Biochemist: The target is the C-terminal domain-containing beta sliding clamp of DNA polymerase III from Cyanophyceae, possibly just one domain of it. The binder is a nanobody. Here are both starting sequences, each numbered sequentially along the chain shown.

Target: MIPKQSETSFSIDRLCLLSAIERVALLSAKESRMVKISIGQKNLTVSTEGKDIGSGKESVEIESLEGEPMDLAFNIKYLTDILRTTGSSKVCFLANKPLSPVIVRPDGAEKTIFLVVPMQPRA

Starting nanobody: QVQLVESGGGLVQSGDSLRLSCTASGRTAPIAEMGWYRQAPGKRRELVADIDLYGSPLYADSVKGRFTISRDNTKDTVYLQMNSLKPEDTAVYYCNANFVGDPNQYWGKGTQVTVSS

Folding the sequences together gives this model.
């Protein structure tokens, strides 16, 4: 039996995620362009790399986690633009390899997908 | 193999400008993030400026308002426009890049920038 390929997917409320990113970005050091997303079993945590300023973390509930927990980082503006563009109440994220493009699919809109290239966190 | 080739360094006087360029070759994957670090004698290498796939720049506080980073994806090239140069900007400037789907960081050999008072 070939082992199941590691593939992480989950669904999340679009506006809850968008609002969390916007709040975390507002509290971060100026010119932060990156948001980190730590995906767990029932929640994800949104934070920025400017961790020395205020409370820079928020937790948002997720649904239907399949695969392994993982950490991702995205350009804030590009991710928030995608989340603002779709009208769906929920979006599904599909990630495979840590630095490969992530699929963002609005719920109920099978013809519409977005590809978001993860950023590489600095050491 | 991946190569990052810097150009544009030199000796200038305080208040002058220089433009650095760095061209990446040897890889077919898109450049994800590309930018510049610098190292002065006796100091640690520090980030100067970086630009991501979406054109979002990041600058060190010490260069904000004076330096501008840009990229030309058709040439796999990044540029650093350095205005209002100061003696404390004297350093070896290193190009740094990573590629989509590749966990490695790649570095150029560096180009010397010397700013005399």
């Amino acid at each position: 039996m070939i082992p199941k390929q590691s593939e992480t997917s989950f669904s999340i409320d679009r506006l809850c995620l968008l609002s969390a990113i916007e709040r975390v970005a507002l509290l971060s050091a100026k010119e932060s362009r990156m948001v980190k997303i730590s995906i767990g079993q029932k929640n994800l945590t949104v934070s920025t790399e400017g961790k020395d300023i205020g409370s820079g973390k928020e937790s948002v509930e997720i649904e239907s986690l399949e695969g392994e927990p993982m950490d991702l980082a995205f350009n804030i503006k590009y991710l928030t633009d995608i989340l603002r563009t779709t009208g769906s109440s929920k979006v599904c994220f599909l990630a495979n390899k840590p630095l490969s493009p992530v699929i963002v699919r609005p719920d109920g809109a099978e013809k519409t997908i977005f590809l978001v290239v993860p950023m590489q966190p600095r050491a | 193999q991946v190569q990052l080739v810097e150009s544009g360094g030199g000796l200038v006087q305080s208040g002058d400008s220089l433009r650095l360029s760095c061209t990446a070759s040897g890889r077919t994957a898109p450049i994800a993030e590309m930018g510049w670090y610098r190292q002065a004698p006796g100091k640690r290498r520090e980030l100067v400026a970086d630009i991501d796939l979406y054109g979002s720049p990041l600058y060190a506080d010490s260069v904000k308002g004076r330096f501008t980073i840009s990229r030309d994806n058709t040439k796999d090239t990044v540029y650093l426009q350095m205005n209002s140069l100061k003696p404390e900007d004297t350093a070896v400037y290193y190009c740094n890049a990573n590629f989509v789907g590749d966990p490695n960081q790649y570095w150029g050999k560096g180009t010397q920038v010397t700013v005399s008072s």

What does the site look like?

Structural biologist: Sliding clamps encircle DNA and hold the polymerase on it. The target's site mixes strands, loops and a short helical stretch. R33, R122 and K77 bring positive charge, while V117, P118, M119, L99 and P101 offer greasy surface. N75, Y78, S100 and Q120 add polar groups. In the starting model, CDR2 covers R33, N75 and V117, and CDR3 runs along L99, P101 and Q120. Structures and binding outcomes alike come from a structure prediction model's scoring of the interface; none is measured.

Biochemist: Start with CDR2. Report the expected binding outcome of D50Q+L58N relative to the reference, which for now is the starting design.

Structural biologist: Likely impaired, by a large margin, so the reference stays. Its D50 forms salt bridges with target R33 and R122, and L58 packs against R33. The variant gets no trustworthy pose, so its new contacts can't be read. A plausible reason is charge: glutamine is neutral and can't pair with two arginines as aspartate does.

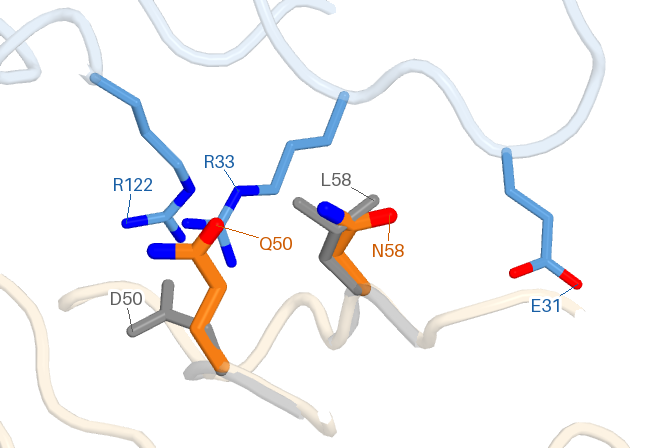
D50Q and L58N laid onto the earlier pose near target E31, R33 and R122, with old side chains gray, new ones orange and target residues blue. Dashes in these pictures mark polar contacts in a single prediction; the description keeps to bonds found in a majority of the models.

Biochemist: E33D+L53V+V100T+G101N: keep or toss, binding-wise?

Structural biologist: Toss; binding is predicted to worsen greatly. In the reference, E33 in CDR1 meets M119 and hydrogen-bonds to the backbone of Q120. L53 rests on V117, V100 on P101 and V117, and G101 shares a backbone-to-backbone hydrogen bond with L99. The model can't place the variant reliably. V100T may contribute by putting a polar group against greasy surface, but four mutations arrive together.

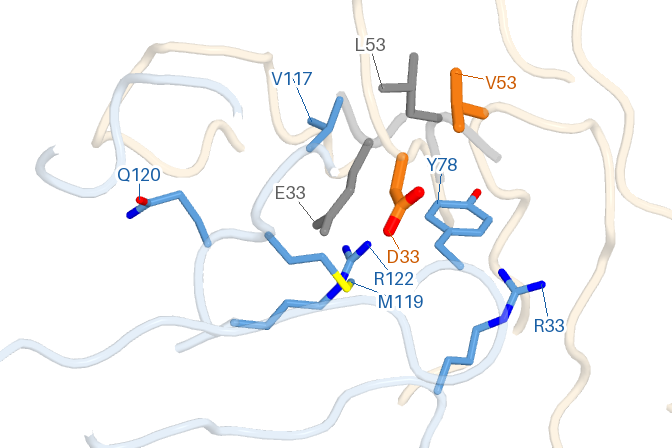
E33D and L53V, with target R33, Y78, V117, M119, Q120 and R122.

Biochemist: Real talk, is D52W+Y54F+S56E+Y59R bad news for binding?

Structural biologist: Yes, binding is predicted to suffer badly, and the reference is unchanged. D52 touches R33 and M119 and hydrogen-bonds to N75. Y54 packs on N75 and Y78 and hydrogen-bonds to the backbone of V117. S56 contacts R33 and N75, while Y59 has no steady contact. No dependable pose emerges. Phenylalanine lacks tyrosine's hydroxyl, so losing Y54's hydrogen bond is one likely cost; D52W also removes a negative charge near R33.

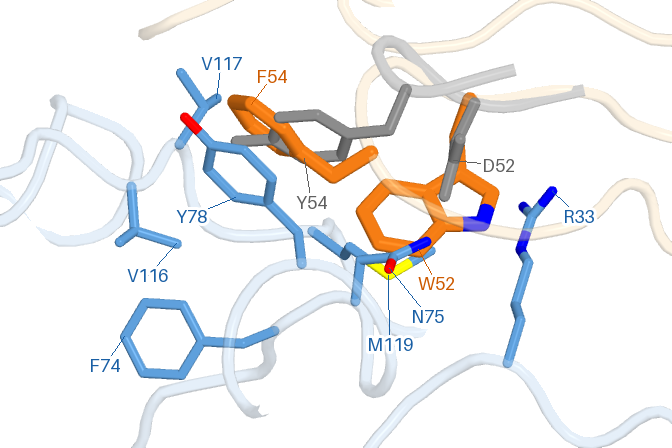
Y54F and D52W laid onto the earlier pose, with target R33, F74, N75, Y78, V116, V117 and M119.

Biochemist: Would the D52F+S56E+V100M+G101M variant be a stronger or a weaker candidate for binding the target?

Structural biologist: Much weaker, by the prediction. Again there is no pose to trust, and the starting design remains the reference. D52F gives up the charge beside R33 and the hydrogen bond to N75, which may hurt. S56E adds a negative charge, V100M keeps a greasy side chain, and G101M puts bulk where glycine had none. Their separate effects can't be told apart.

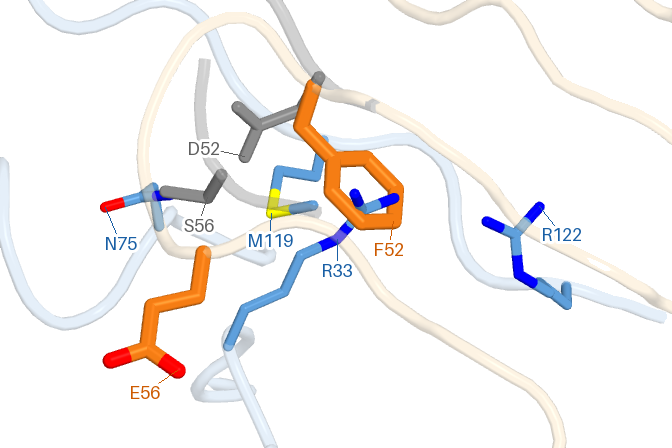
D52F and S56E laid onto the earlier pose, with target R33, N75, M119 and R122.

Biochemist: Next, A32N+S56D+G101E, touching all three CDRs. Report the expected binding outcome relative to the reference.

Structural biologist: Likely improved, so this variant becomes the reference. N32 gains a hydrogen bond to the backbone of P118, where A32 had no steady contact. D56 keeps the R33 and N75 contacts of S56. E101 gives up the backbone bond with L99 but hydrogen-bonds to S100 and packs on S100 and P101. D52 loses M119, while P103 gains L99. The new polar contacts probably help, though the share of each mutation is unknown.

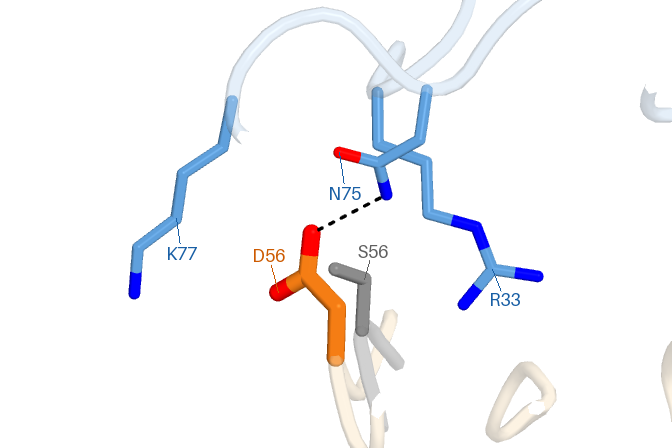
S56D, with target R33, N75 and K77.

Biochemist: L53R+E101W, on that new reference: keep or toss, binding-wise?

Structural biologist: Toss; the model expects far worse binding. L53 packs on V117, and E101 contacts S100 and P101. With the variant, the predicted pose is too uncertain to interpret. Arginine's charge probably suits greasy V117 poorly, while tryptophan replaces a side chain that was hydrogen-bonding to S100.

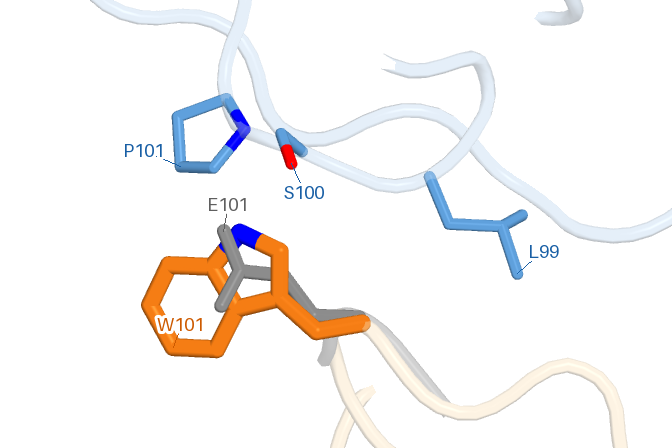
E101W laid onto the earlier pose, with target L99, S100 and P101.

Biochemist: Real talk, is D50E+D56Y+E101A+P103K bad news for binding?

Structural biologist: Yes, binding is predicted to suffer, though less drastically than in the failures so far. The reference stands. E50 keeps both salt bridges, to R33 and R122, but loses its backbone hydrogen bond to R33. Y56 shifts its packing from R33 to N75, K77 and Y78. A101 regains the backbone bond with L99 but loses S100 and P101, and K103 makes only faint contact with L99 and Q120. Losing E101's side-chain contacts is a likely part of the cost.

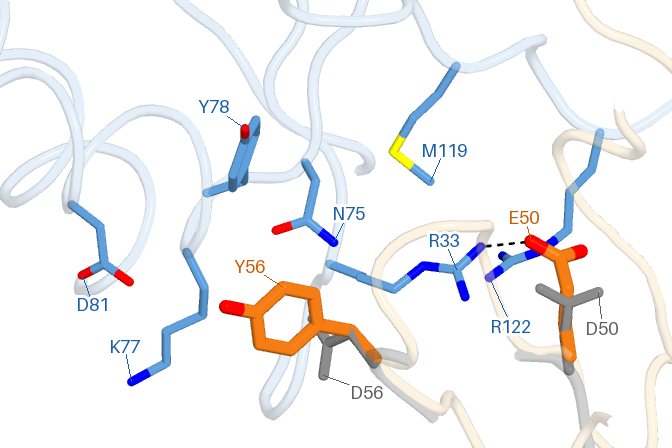
D56Y and D50E, with target R33, N75, K77, Y78, D81, M119 and R122.

Biochemist: Would the L53I+G55D variant be a stronger or a weaker candidate?

Structural biologist: Stronger, the model predicts, and it takes over as the reference. The contacts don't say why: I53 packs on V117 just as L53 did, and position 55 has no steady target contact before or after. Isoleucine at least keeps the greasy character that V117 favors.

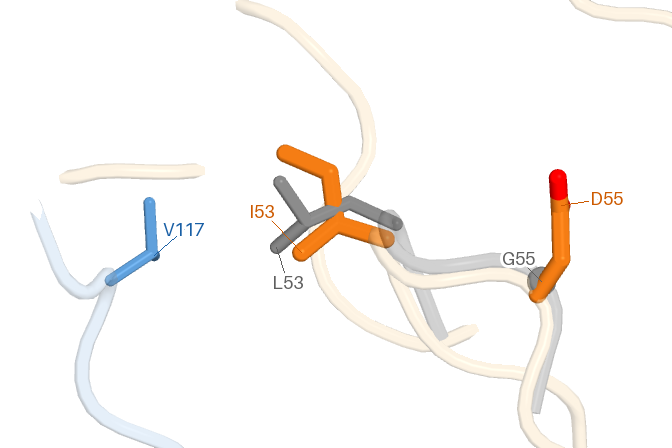
L53I and G55D, with target V117.

Biochemist: Report the expected binding outcome of D50E+V100I+P103G relative to the reference.

Structural biologist: Likely impaired, and heavily. E50 still pairs with R33 and R122, so charge alone doesn't rescue the variant. I100 loses V117, and G103 has only a weak hold on L99 and Q120. Elsewhere, E33 loses M119, D56 loses its packing on R33, and D102 loses its backbone bond to Q120. Glycine's missing side chain may explain the loss at 103. The reference is kept.

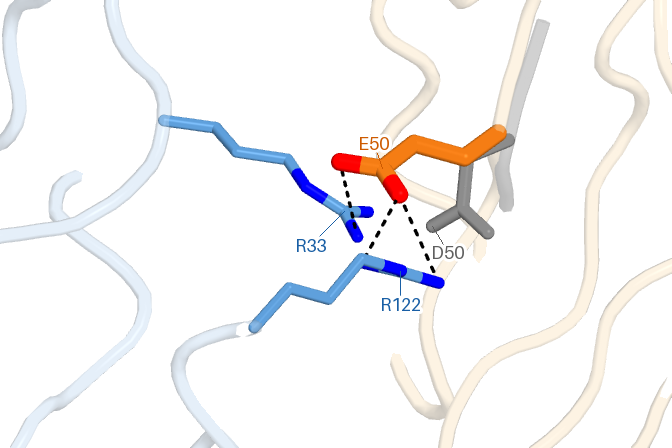
D50E, with target R33 and R122.

Biochemist: N32V+D52W+D56W+N98H: keep or toss, binding-wise?

Structural biologist: Toss; binding is predicted to drop sharply. N32 hydrogen-bonds to the backbone of P118, D52 and D56 both engage R33 and N75, and N98 packs on Q120. The variant has no reliable pose. Two tryptophans remove two negative charges beside R33, a likely problem, and valine can't replace asparagine's side-chain hydrogen bond.

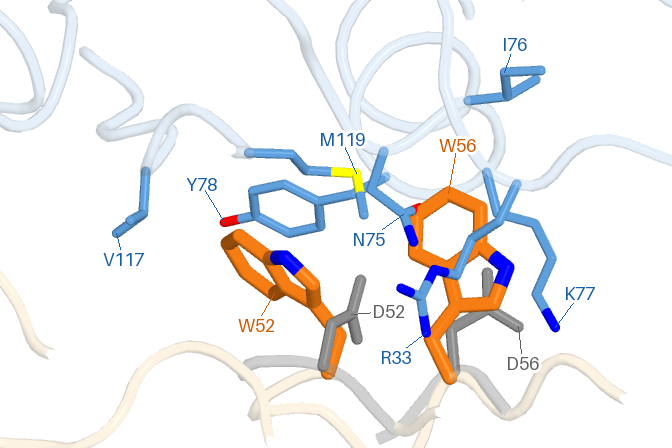
D56W and D52W laid onto the earlier pose, with target R33, N75, I76, K77, Y78, V117 and M119.

Biochemist: Real talk, is A29S+E33T+N98Y+F99Y bad news for binding?

Structural biologist: No, good news: binding is predicted to rise, and this becomes the reference. That's despite T33 losing E33's salt bridge with R33 and its contacts with M119 and Q120. Y98 still packs on Q120 and adds a hydrogen bond to its backbone. E101 regains the backbone bond with L99, and L47 now touches R122. S29 and Y99 make no steady contact. Tyrosine's larger, aromatic side chain at 98 is a reasonable partial explanation, but nothing isolates it.

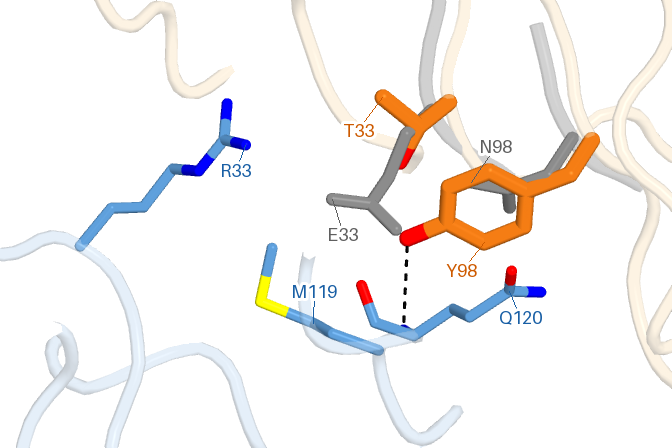
E33T and N98Y, with target R33, M119 and Q120.

Biochemist: Would the Y54L+V100P+P103A variant be a stronger or a weaker candidate?

Structural biologist: Far weaker, according to the model, which finds no convincing pose. The reference holds. Y54 bonds to the backbone of V117 and packs on N75 and Y78, V100 covers P101 and V117, and P103 makes a backbone hydrogen bond to Q120. Leucine is greasy but has no hydroxyl, so the bond to V117 is probably missed.

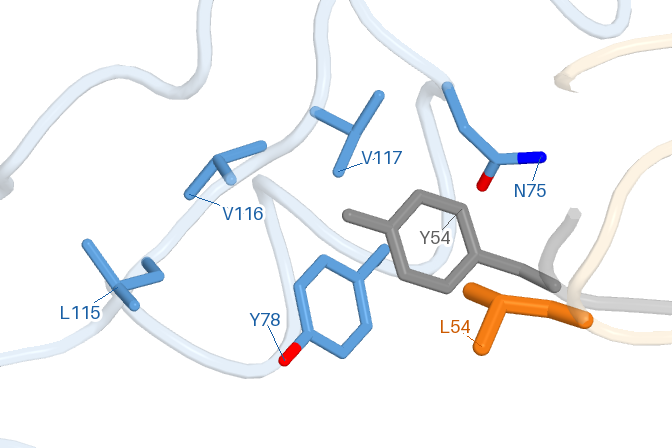
Y54L laid onto the earlier pose, with target N75, Y78, L115, V116 and V117.

Biochemist: Report the expected binding outcome of D52S+I53V relative to the reference.

Structural biologist: Likely much impaired. V53 still packs on V117, but S52 only grazes R33 and M119 and loses the hydrogen bond to N75. D56 also loses a salt bridge with K77, and L47 loses R122. Serine's lack of charge beside R33 is a likely contributor. The reference doesn't change.

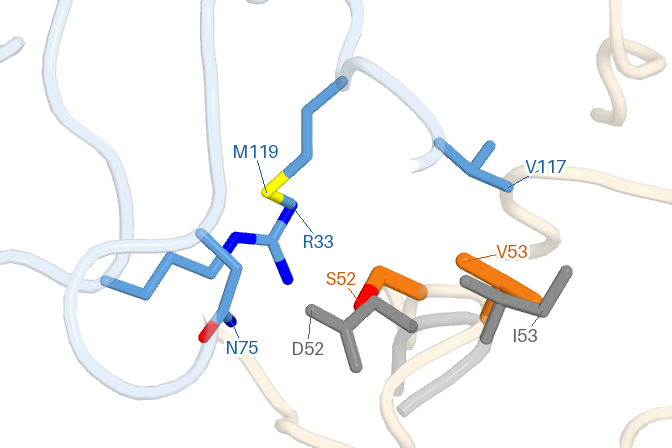
D52S and I53V, with target R33, N75, V117 and M119.

Biochemist: L58N+Y98L+E101G+Q105E: keep or toss, binding-wise?

Structural biologist: Toss; a large loss of binding is predicted, with no usable pose. In the reference, L58 has only light contact with E31, R33 and R122. Y98 and Q105 both hydrogen-bond at Q120, and E101 holds L99, S100 and P101. Leucine can't make Y98's hydrogen bond, and glycine has no side chain to reach S100 or P101, so both probably cost something.

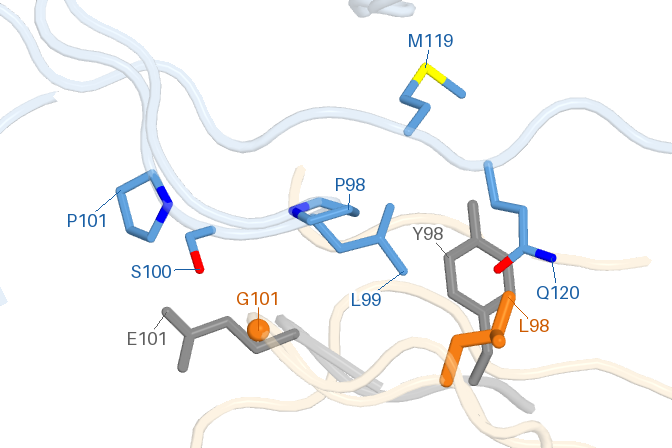
E101G and Y98L, with target P98, L99, S100, P101, M119 and Q120.

Biochemist: Real talk, is D50N+I53K+Y54R bad news for binding?

Structural biologist: Yes, binding is predicted to suffer severely, and the pose can't be trusted. The reference stays. D50 pairs with R33 and R122, I53 sits on V117, and Y54 spans N75, Y78 and V117. This set removes a negative charge and adds two positive ones near a site rich in arginine and lysine, so repulsion is a likely factor.

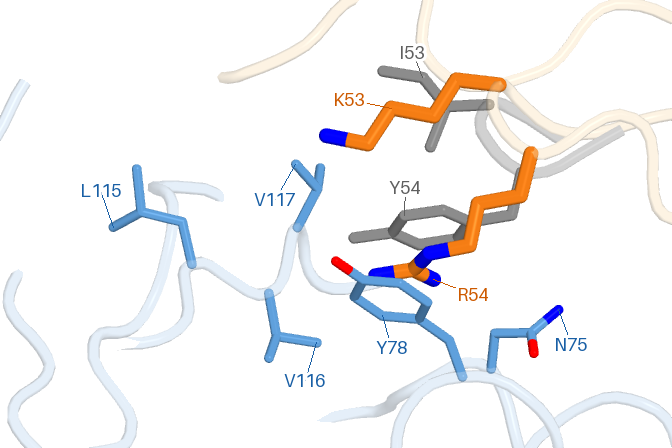
Y54R and I53K laid onto the earlier pose, with target N75, Y78, L115, V116 and V117.

Biochemist: Would the T28D+I53M+D55G+E101D variant be a stronger or a weaker candidate?

Structural biologist: Much weaker, the model predicts, though the contacts hardly explain so large a drop. M53 still packs on V117, and positions 28 and 55 touch nothing steadily. D101 keeps its hydrogen bonds to L99 and S100 but loses P101, perhaps because aspartate is shorter than glutamate. L47 also loses R122.

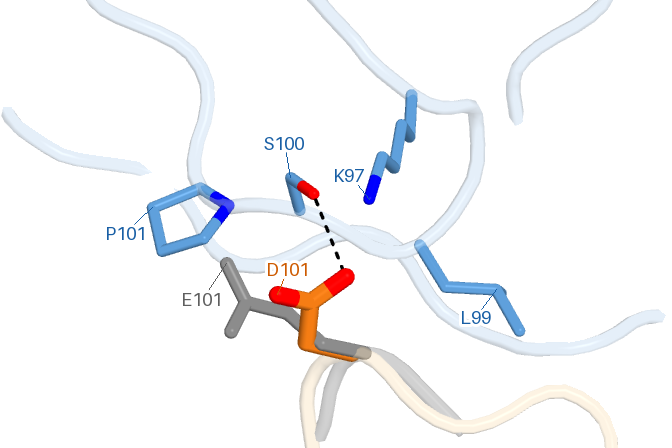
E101D, with target K97, L99, S100 and P101.

Biochemist: So which design stands as the best overall?

Structural biologist: The A29S+E33T+N98Y+F99Y variant, which also carries A32N, L53I, G55D, S56D and G101E. It is predicted to be far better than the start, with moderate confidence in its interface.

Best design: QVQLVESGGGLVQSGDSLRLSCTASGRTSPINTMGWYRQAPGKRRELVADIDIYDDPLYADSVKGRFTISRDNTKDTVYLQMNSLKPEDTAVYYCNAYYVEDPNQYWGKGTQVTVSS

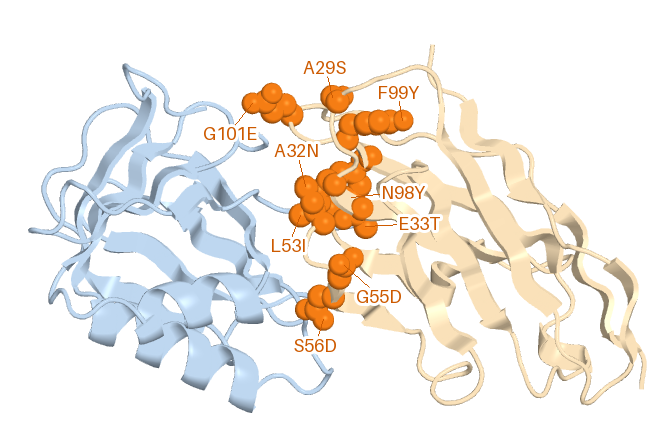
The whole complex, target pale blue and binder pale orange, with side chains that differ from the start as orange spheres.

Biochemist: What does this target want from a binder?

Structural biologist: The predictions favor acidic side chains facing R33, R122 and K77: aspartate at binder positions 50, 52 and 56. Glutamate at 50 or 56 appears only in losing sets, so charge may not be enough. Position 53 wants a greasy side chain on V117, with isoleucine favored, and Y54 combines packing with a hydrogen bond. In CDR3, the favored set is Y98 and Q105 at Q120, V100 on P101 and V117, E101 at S100 and P101, and P103 near Q120. N32 adds a bond to P118.

What to avoid is neutral or bulky aromatic replacements at 50 and 52, positive charge at 53 or 54, and trimming E101. E33's salt bridge looks dispensable, at least alongside Y98. Every mutation here is tested in company, so these are leanings for each position, not proven single effects.